# A nanobody against ribosomal protein bL21

The target was the bacterial large ribosomal subunit protein bL21: MYAVFQVSGFQFNAEEGEVLRIPLQKVDKGSKLDFDEVLLLKDDDTTLIGNPLVDGAKIEAEVLEHGKDGKITIYKYKRRTKYRLTQGHRQDFSEIKINKIIAPEK

The starting nanobody, numbered sequentially along its chain, was: QWQLVESGGGLVQAGGSLRLSCTASGFTDIILMEGWYRQTAGNEREWVAFILQIGLLVYADSVKGRFTISRDNAKNTVYLQMNSLKPEDTAVYYCAALLSRELRPFHWGQGTPVTVSS

Co-folded model of the target and the binder:
Amino acid sequence: MYAVFQVSGFQFNAEEGEVLRIPLQKVDKGSKLDFDEVLLLKDDDTTLIGNPLVDGAKIEAEVLEHGKDGKITIYKYKRRTKYRLTQGHRQDFSEIKINKIIAPEK
Amino acid sequence: QWQLVESGGGLVQAGGSLRLSCTASGFTDIILMEGWYRQTAGNEREWVAFILQIGLLVYADSVKGRFTISRDNAKNTVYLQMNSLKPEDTAVYYCAALLSRELRPFHWGQGTPVTVSS
């Protein structure tokens, strides 16, 4: 199962157990975070497309650490650009562990 | 400001092919996902295929292996190549785009009708 979600205006792909760098979250190390801006949720049997969001979907994560001036991989899709927009840019970041992806009930 | 204009619909015999185009005008820097829905009379729109900002492609089970979504950034256009068409594919096809600036429902095109005759 994976989900695509939005944080701080950027789109990220998440699987349970994955560690991601996202823009700095203003919480203490060890804090639990919930992300409910889920755009798509997919498993072997189902695909749920948000309009705009997949209602009832949630990602539970935990902040492992914060860092300064580190690379964050972001995806930029502009209809007029000719190149792939996987960019590393440097900013303060939070490393989070994806603990659970919760699908909506029924 | 935003306009999505579909083209490429029409009448085709079963087993035939069509390519739908969706051209956007106006500007936004970020599209979260863009793709196609279709609608038959008296039913809700159902999703068909999408391309996400991260480059992920998703297809409805009913069209996997027959339809291909693609993007031409130079032409500001998203395509739906529809092969091996069946009468069940008869619908009005809508281009849809979700923008990151506001978490609002999809922006929709006006629709392009596709009729697949047996």

Every structure and binding outcome here was predicted by computer, and none was measured.

## The CDR2 and CDR3 loops

Let's begin with I54S+L103W+R104L. In the binder's CDR2, I54 lay against target V4, Q11, N13 and Y75, with a backbone hydrogen bond to Q11. In CDR3, L103 rested on target E37, P52 and L53, while R104 only grazed P52. Predicted affinity decreased sharply, and the starting design stayed. The mutant could not be placed reliably on the target, leaving no contacts to explain the loss.

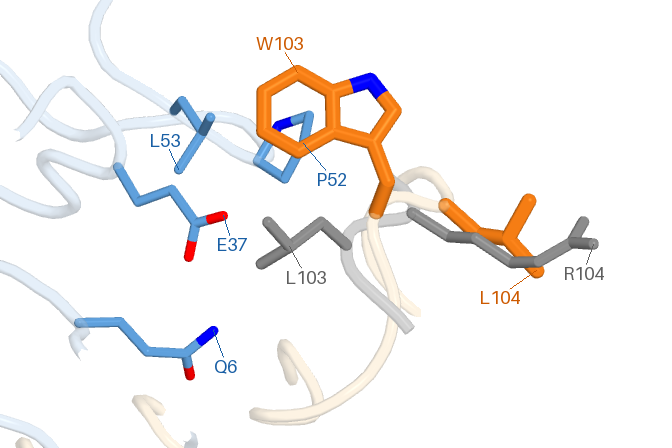
L103W+R104L is laid onto the earlier pose, with old side chains in gray, new ones in orange, and target Q6, E37, P52 and L53 in blue. These views use one predicted model apiece and draw its polar contacts as dashes; a bond that most other predictions lack is treated as absent in the text.

Next came L56E+P105H+F106Y. Binder L56 touched target Y2, P105 brushed target N51 and P52, and F106 leaned on N51 and hydrogen-bonded to it through the backbone. Predicted affinity increased, making this the best design so far. E56 hydrogen-bonded to target Y2 and reached L40. Y106 lay along target G50, N51 and P52, bonding to the G50 backbone, while H105 stayed peripheral. Binder K64 also no longer sat near the like charge of target K42. Better polar pairing may have helped, though no single change could take the credit.

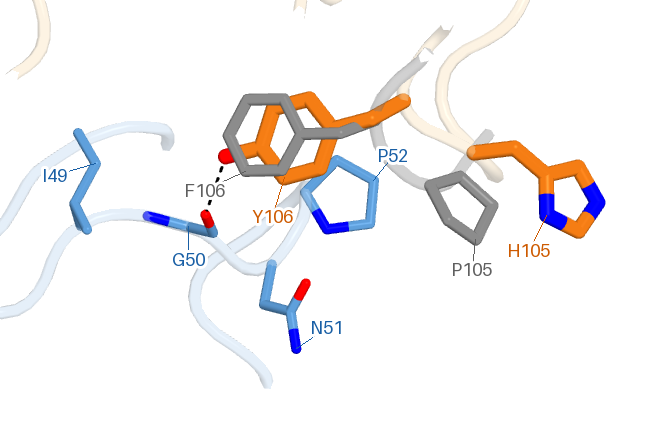
F106Y+P105H is shown with target I49, G50, N51 and P52.

R104K then exchanged one positive side chain for another, at a position that just skimmed target P52. Predicted affinity held steady, and arginine stayed. Lysine made the same faint contact, so there was probably little to gain or lose.

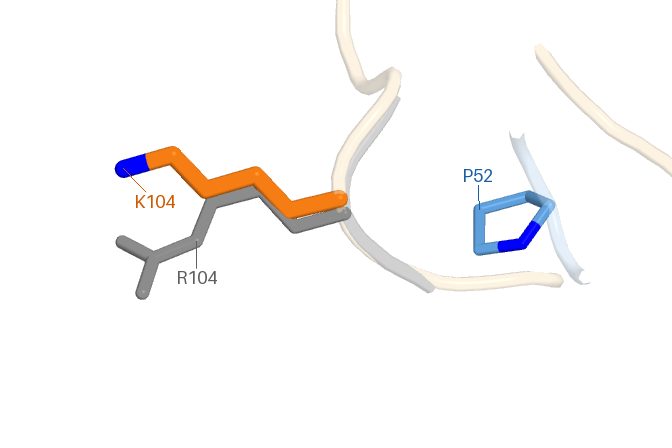
R104K is shown beside target P52.

Now consider I54L+L103V. At this stage binder I54 touched target V4, Q11 and Y75 and kept its backbone bond to Q11, while L103 touched target E37. The result was a large decrease in predicted affinity, and both changes were dropped. L54 only grazed target N13 and Y75, without the bond, and V103 met target Q6. Binder M33 and E56 also lost packing against target L39 and Y2, respectively. Leucine branches farther from the backbone than isoleucine and may have fitted poorly, although the valine could have shared the blame.

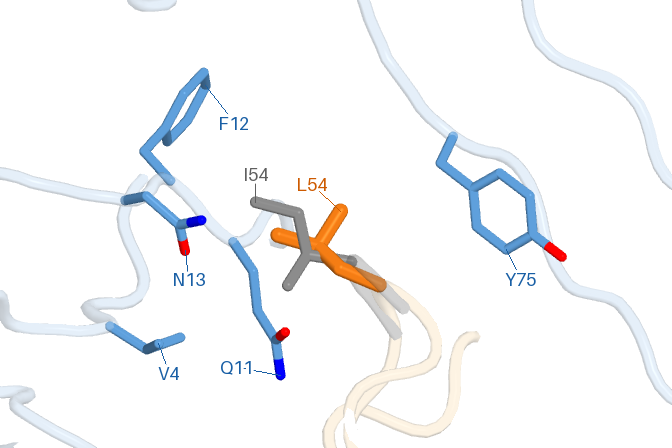
I54L is shown with target V4, Q11, F12, N13 and Y75.

## The target's strands and their margins

In L52F+L98A, the binder's original L52 sat on target V4 and L40, and its L98 on target P52. Here predicted affinity increased, and both changes were carried forward. F52 spread across target V4, Q11, L39, L40 and I49, while A98 still reached P52. Binder S100 also gained hydrogen bonds to target Q6. The broad ring plausibly covered this largely hydrophobic patch better than leucine, and the smaller alanine may have let CDR3 settle.

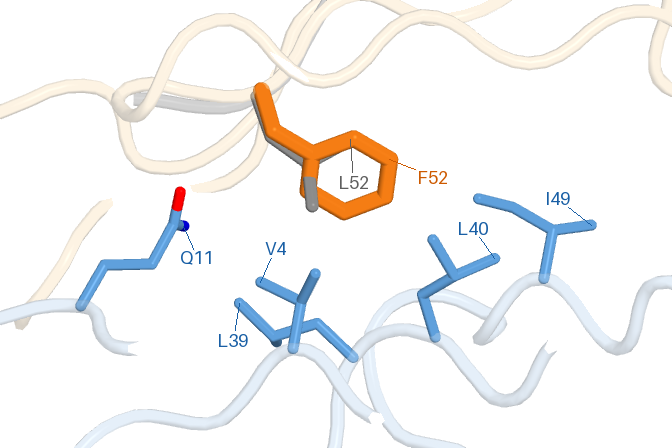
L52F is shown with target V4, Q11, L39, L40 and I49.

I54F put the same ring two positions along, where isoleucine contacted target V4, Q11 and N13 and made its backbone bond to Q11. Predicted affinity decreased, so isoleucine remained. F54 touched target Q11, I74 and Y75, giving up V4, N13 and the bond. The ring was probably too bulky for the place isoleucine had occupied.

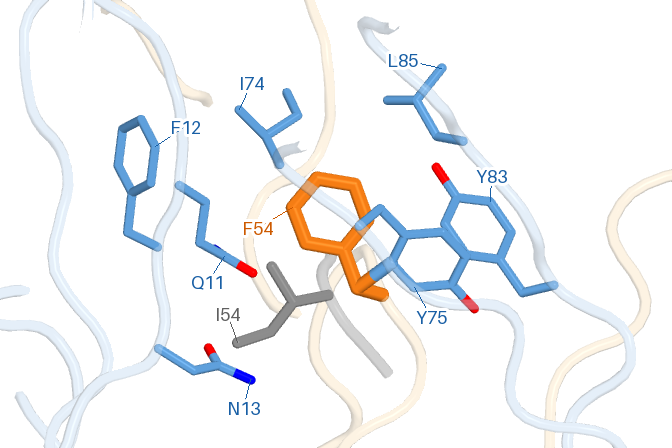
I54F is shown with target residues including Q11, N13, I74 and Y75.

R104K returned on the newer background, where the arginine lightly brushed target N51 and P52. There was no real movement in predicted affinity, and the change was left behind. Lysine brushed the same pair, as might be expected at the rim of an interface.

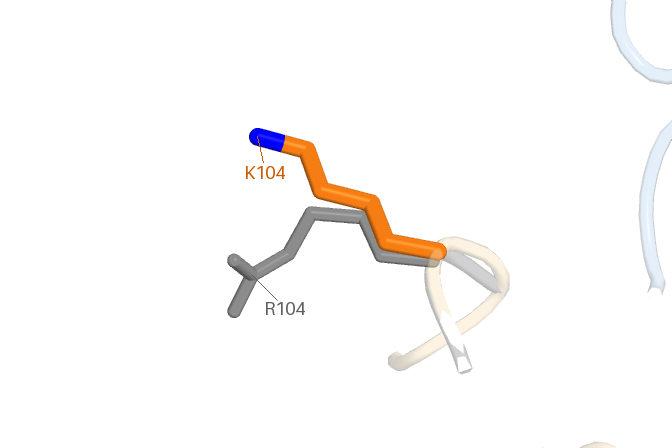
R104K is shown with no target residue near enough to be drawn.

The mutant S100R replaced a CDR3 serine that hydrogen-bonded to target Q6 through both backbone and side chain. Predicted affinity was about the same, so the best design so far stood. In a shifted pose, R100 kept the backbone bond and traded the side-chain bond for contact with target G9. The gain and loss may have cancelled.

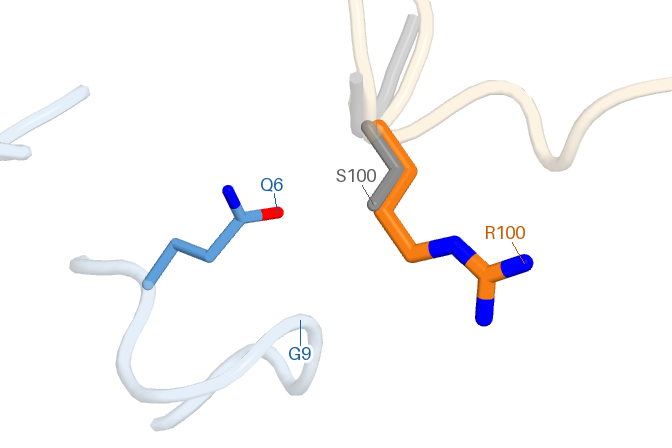
S100R is shown with target Q6 and G9.

What about F52H+S100T? Binder F52 covered target V4, Q11, L39, L40 and I49, and S100 held its bonds to target Q6. Predicted affinity decreased steeply, and the pair was discarded. H52 retained only target L40, and T100 only the backbone bond. Histidine's smaller, more polar ring likely suited the hydrophobic patch poorly, though the lost bond at position 100 may have contributed.

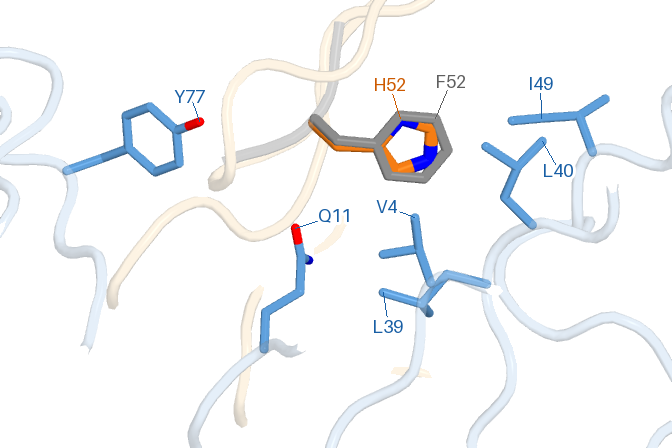
F52H is shown with target V4, Q11, L39, L40, I49 and Y77.

## Around the target's loops at G9 and G50

Y106F removed the hydroxyl from a binder tyrosine that bonded to the backbone of target G50 and rested on N51 and P52. This left predicted affinity essentially unchanged, and tyrosine stayed. F106 lost the bond but kept both other contacts, suggesting that the hydroxyl added little. A hydrogen bond at an interface often merely replaces one to water.

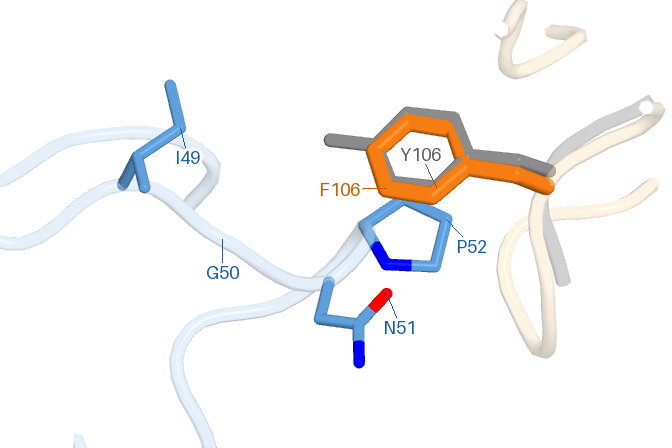
Y106F is shown with target I49, G50, N51 and P52.

Then came L99T+S100R. Binder L99 had no consistent contact with the target, and S100 was bonded to target Q6. An increase in predicted affinity made this the best design so far. T99 made no lasting contact either, and R100 kept the backbone bond and touched target G9. The pose shifted, and binder M33 reached target P52. S100R alone had done all that without benefit, so L99T apparently mattered, by itself or together with the arginine. The contacts did not reveal why.

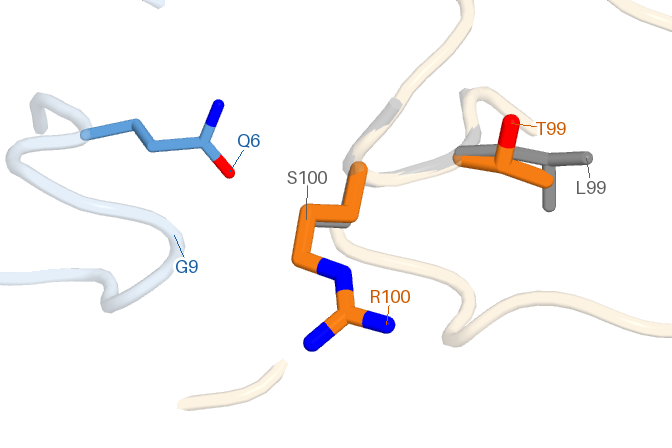
L99T+S100R is shown with target Q6 and G9.

Y106F was tried on this design too, with the tyrosine still bonded to target G50 and lying against N51 and P52. Predicted affinity stayed level, and the change was not adopted. Phenylalanine held on to target N51 and P52, so again the ring seemed sufficient.

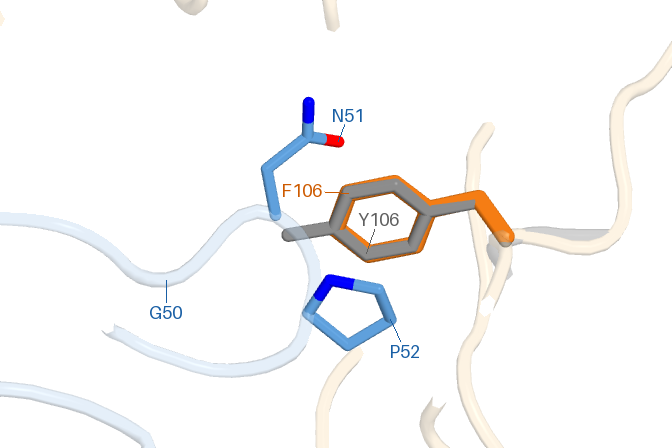
Y106F is shown with target G50, N51 and P52, the old binder laid onto the new pose.

F52L+Y106F combined that change, beside the same target loop, with replacement of the ring spanning target V4, Q11, L39, L40 and I49. Predicted affinity decreased, and neither change was kept. L52 reached only target V4 and L40, while F106 behaved as before. Since Y106F alone had been neutral, the reduced coverage at position 52 was the likely cause.

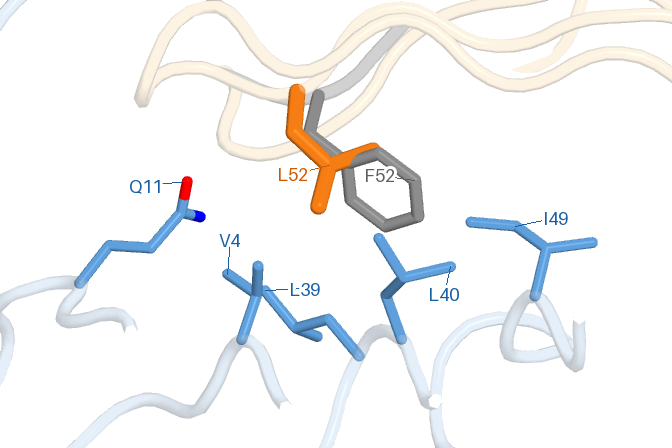
F52L is shown with target V4, Q11, L39, L40 and I49.

In H105M+Y106L, the binder's histidine had scarcely met target P52, while its tyrosine engaged G50, N51 and P52. The mutant showed a decrease in predicted affinity and was set aside. M105 remained marginal, and L106 still touched target N51 and P52. But the pose shifted, and binder R100 exchanged its bond to target Q6 for one to the G9 backbone. Leucine may have been a poor substitute for a flat ring, although its effect was not separated from methionine's.

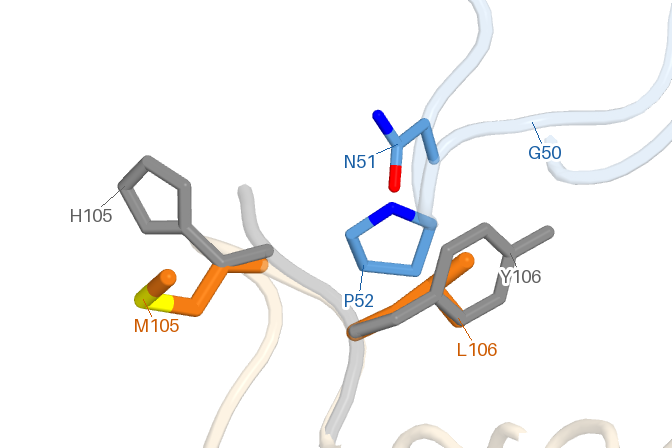
H105M+Y106L is shown with target G50, N51 and P52, the old binder laid onto the new pose.

## The CDR1 and CDR3 loops

Over in CDR1, L32S changed a leucine that lay against target Q6 and L39 and made a backbone bond to Q11. Predicted affinity increased, and serine joined the best design so far. S32 kept the backbone bond and replaced the packing with a hydrogen bond to target Q6. A small polar group probably made a better neighbour for that glutamine's amide.

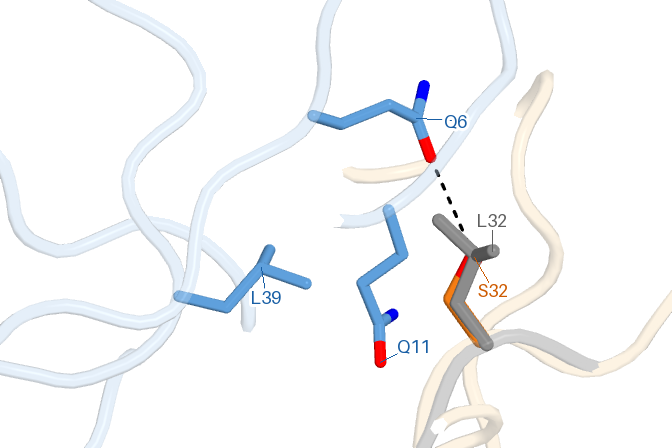
L32S is shown with target Q6, Q11 and L39.

Take S32N+M33I+R100S next. Binder S32 bonded to target Q6 and Q11, M33 lay across target L39, I49 and P52, and R100 bonded to Q6 and touched G9. Predicted affinity decreased greatly, and all three were rejected. N32 added a bond to target Q11, but I33 only skimmed I49 and P52, and S100 lost G9. In the shifted pose, binder F52 and E56 both lost target V4. Losing methionine's long, flexible reach was one plausible cause, though the changes were not tested apart.

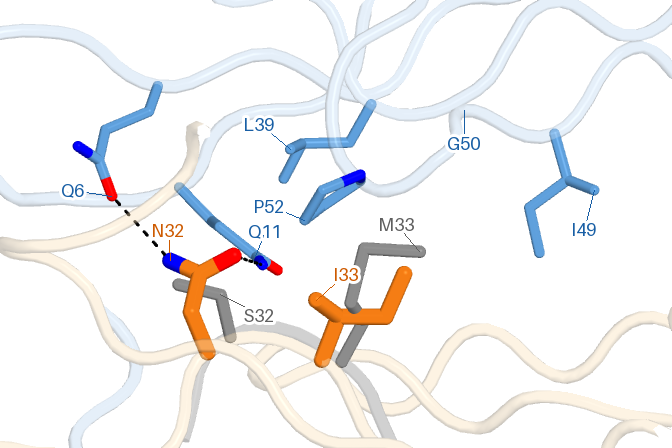
S32N+M33I is shown with target Q6, Q11, L39, I49, G50 and P52.

Y106T put threonine where the binder's tyrosine bonded to target G50 and rested on N51 and P52. A decrease in predicted affinity followed, so tyrosine remained. T106 hydrogen-bonded to target N51 but lost the packing along that loop, and binder F52 lost target Q11. The new bond apparently could not replace the ring's surface.

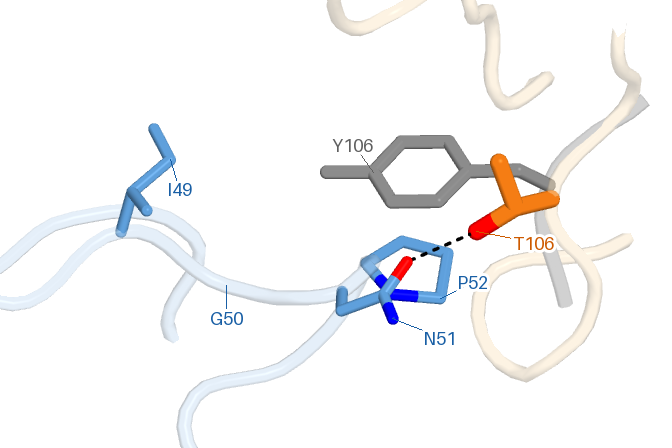
Y106T is shown with target I49, G50, N51 and P52.

## The whole interface

The best design overall carried L32S+L52F+L56E+L98A+L99T+S100R+P105H+F106Y, with a confidently modelled interface and a large increase in predicted affinity over the start.

Its sequence was: QWQLVESGGGLVQAGGSLRLSCTASGFTDIISMEGWYRQTAGNEREWVAFIFQIGELVYADSVKGRFTISRDNAKNTVYLQMNSLKPEDTAVYYCAAATRRELRHYHWGQGTPVTVSS

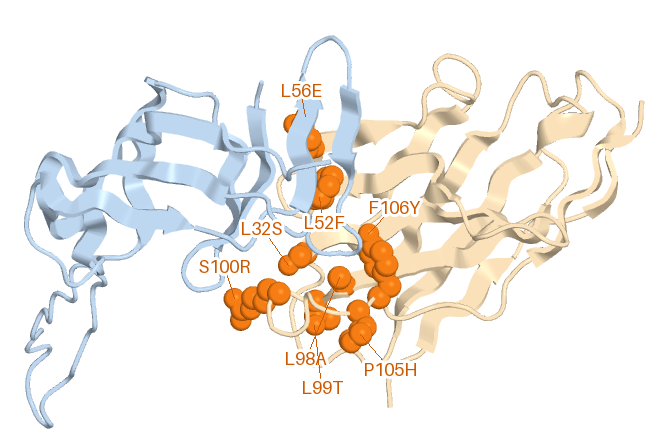
The final complex is shown with the target in pale blue, the binder in pale orange, and side chains that differ from the start as orange spheres.

So what did this target want? The predictions favored hydrophobic cover over its strand residues V4, L39, L40 and I49, supplied by binder F52 along with M33, W47, F50, I54 and V58. Phenylalanine served best at position 52, and every mutant that replaced I54 fared worse. Against target N51 and P52, they favored an aromatic ring at binder position 106, with or without the hydroxyl.

Around that core, they favored polar partners: serine at binder position 32 for target Q6, and backbone bonds from positions 32, 53 and 54 to target Q11. Binder E56, bonded to target Y2, and the T99 and R100 pair belonged to favorable combinations, while position 104 accepted arginine or lysine.

The predictions argued against phenylalanine at binder position 54, leucine at 52 and threonine at 106. Less certainly, because other changes came along, they also disfavored histidine at 52, serine or leucine at 54, leucine at 106, and replacing M33 or L103.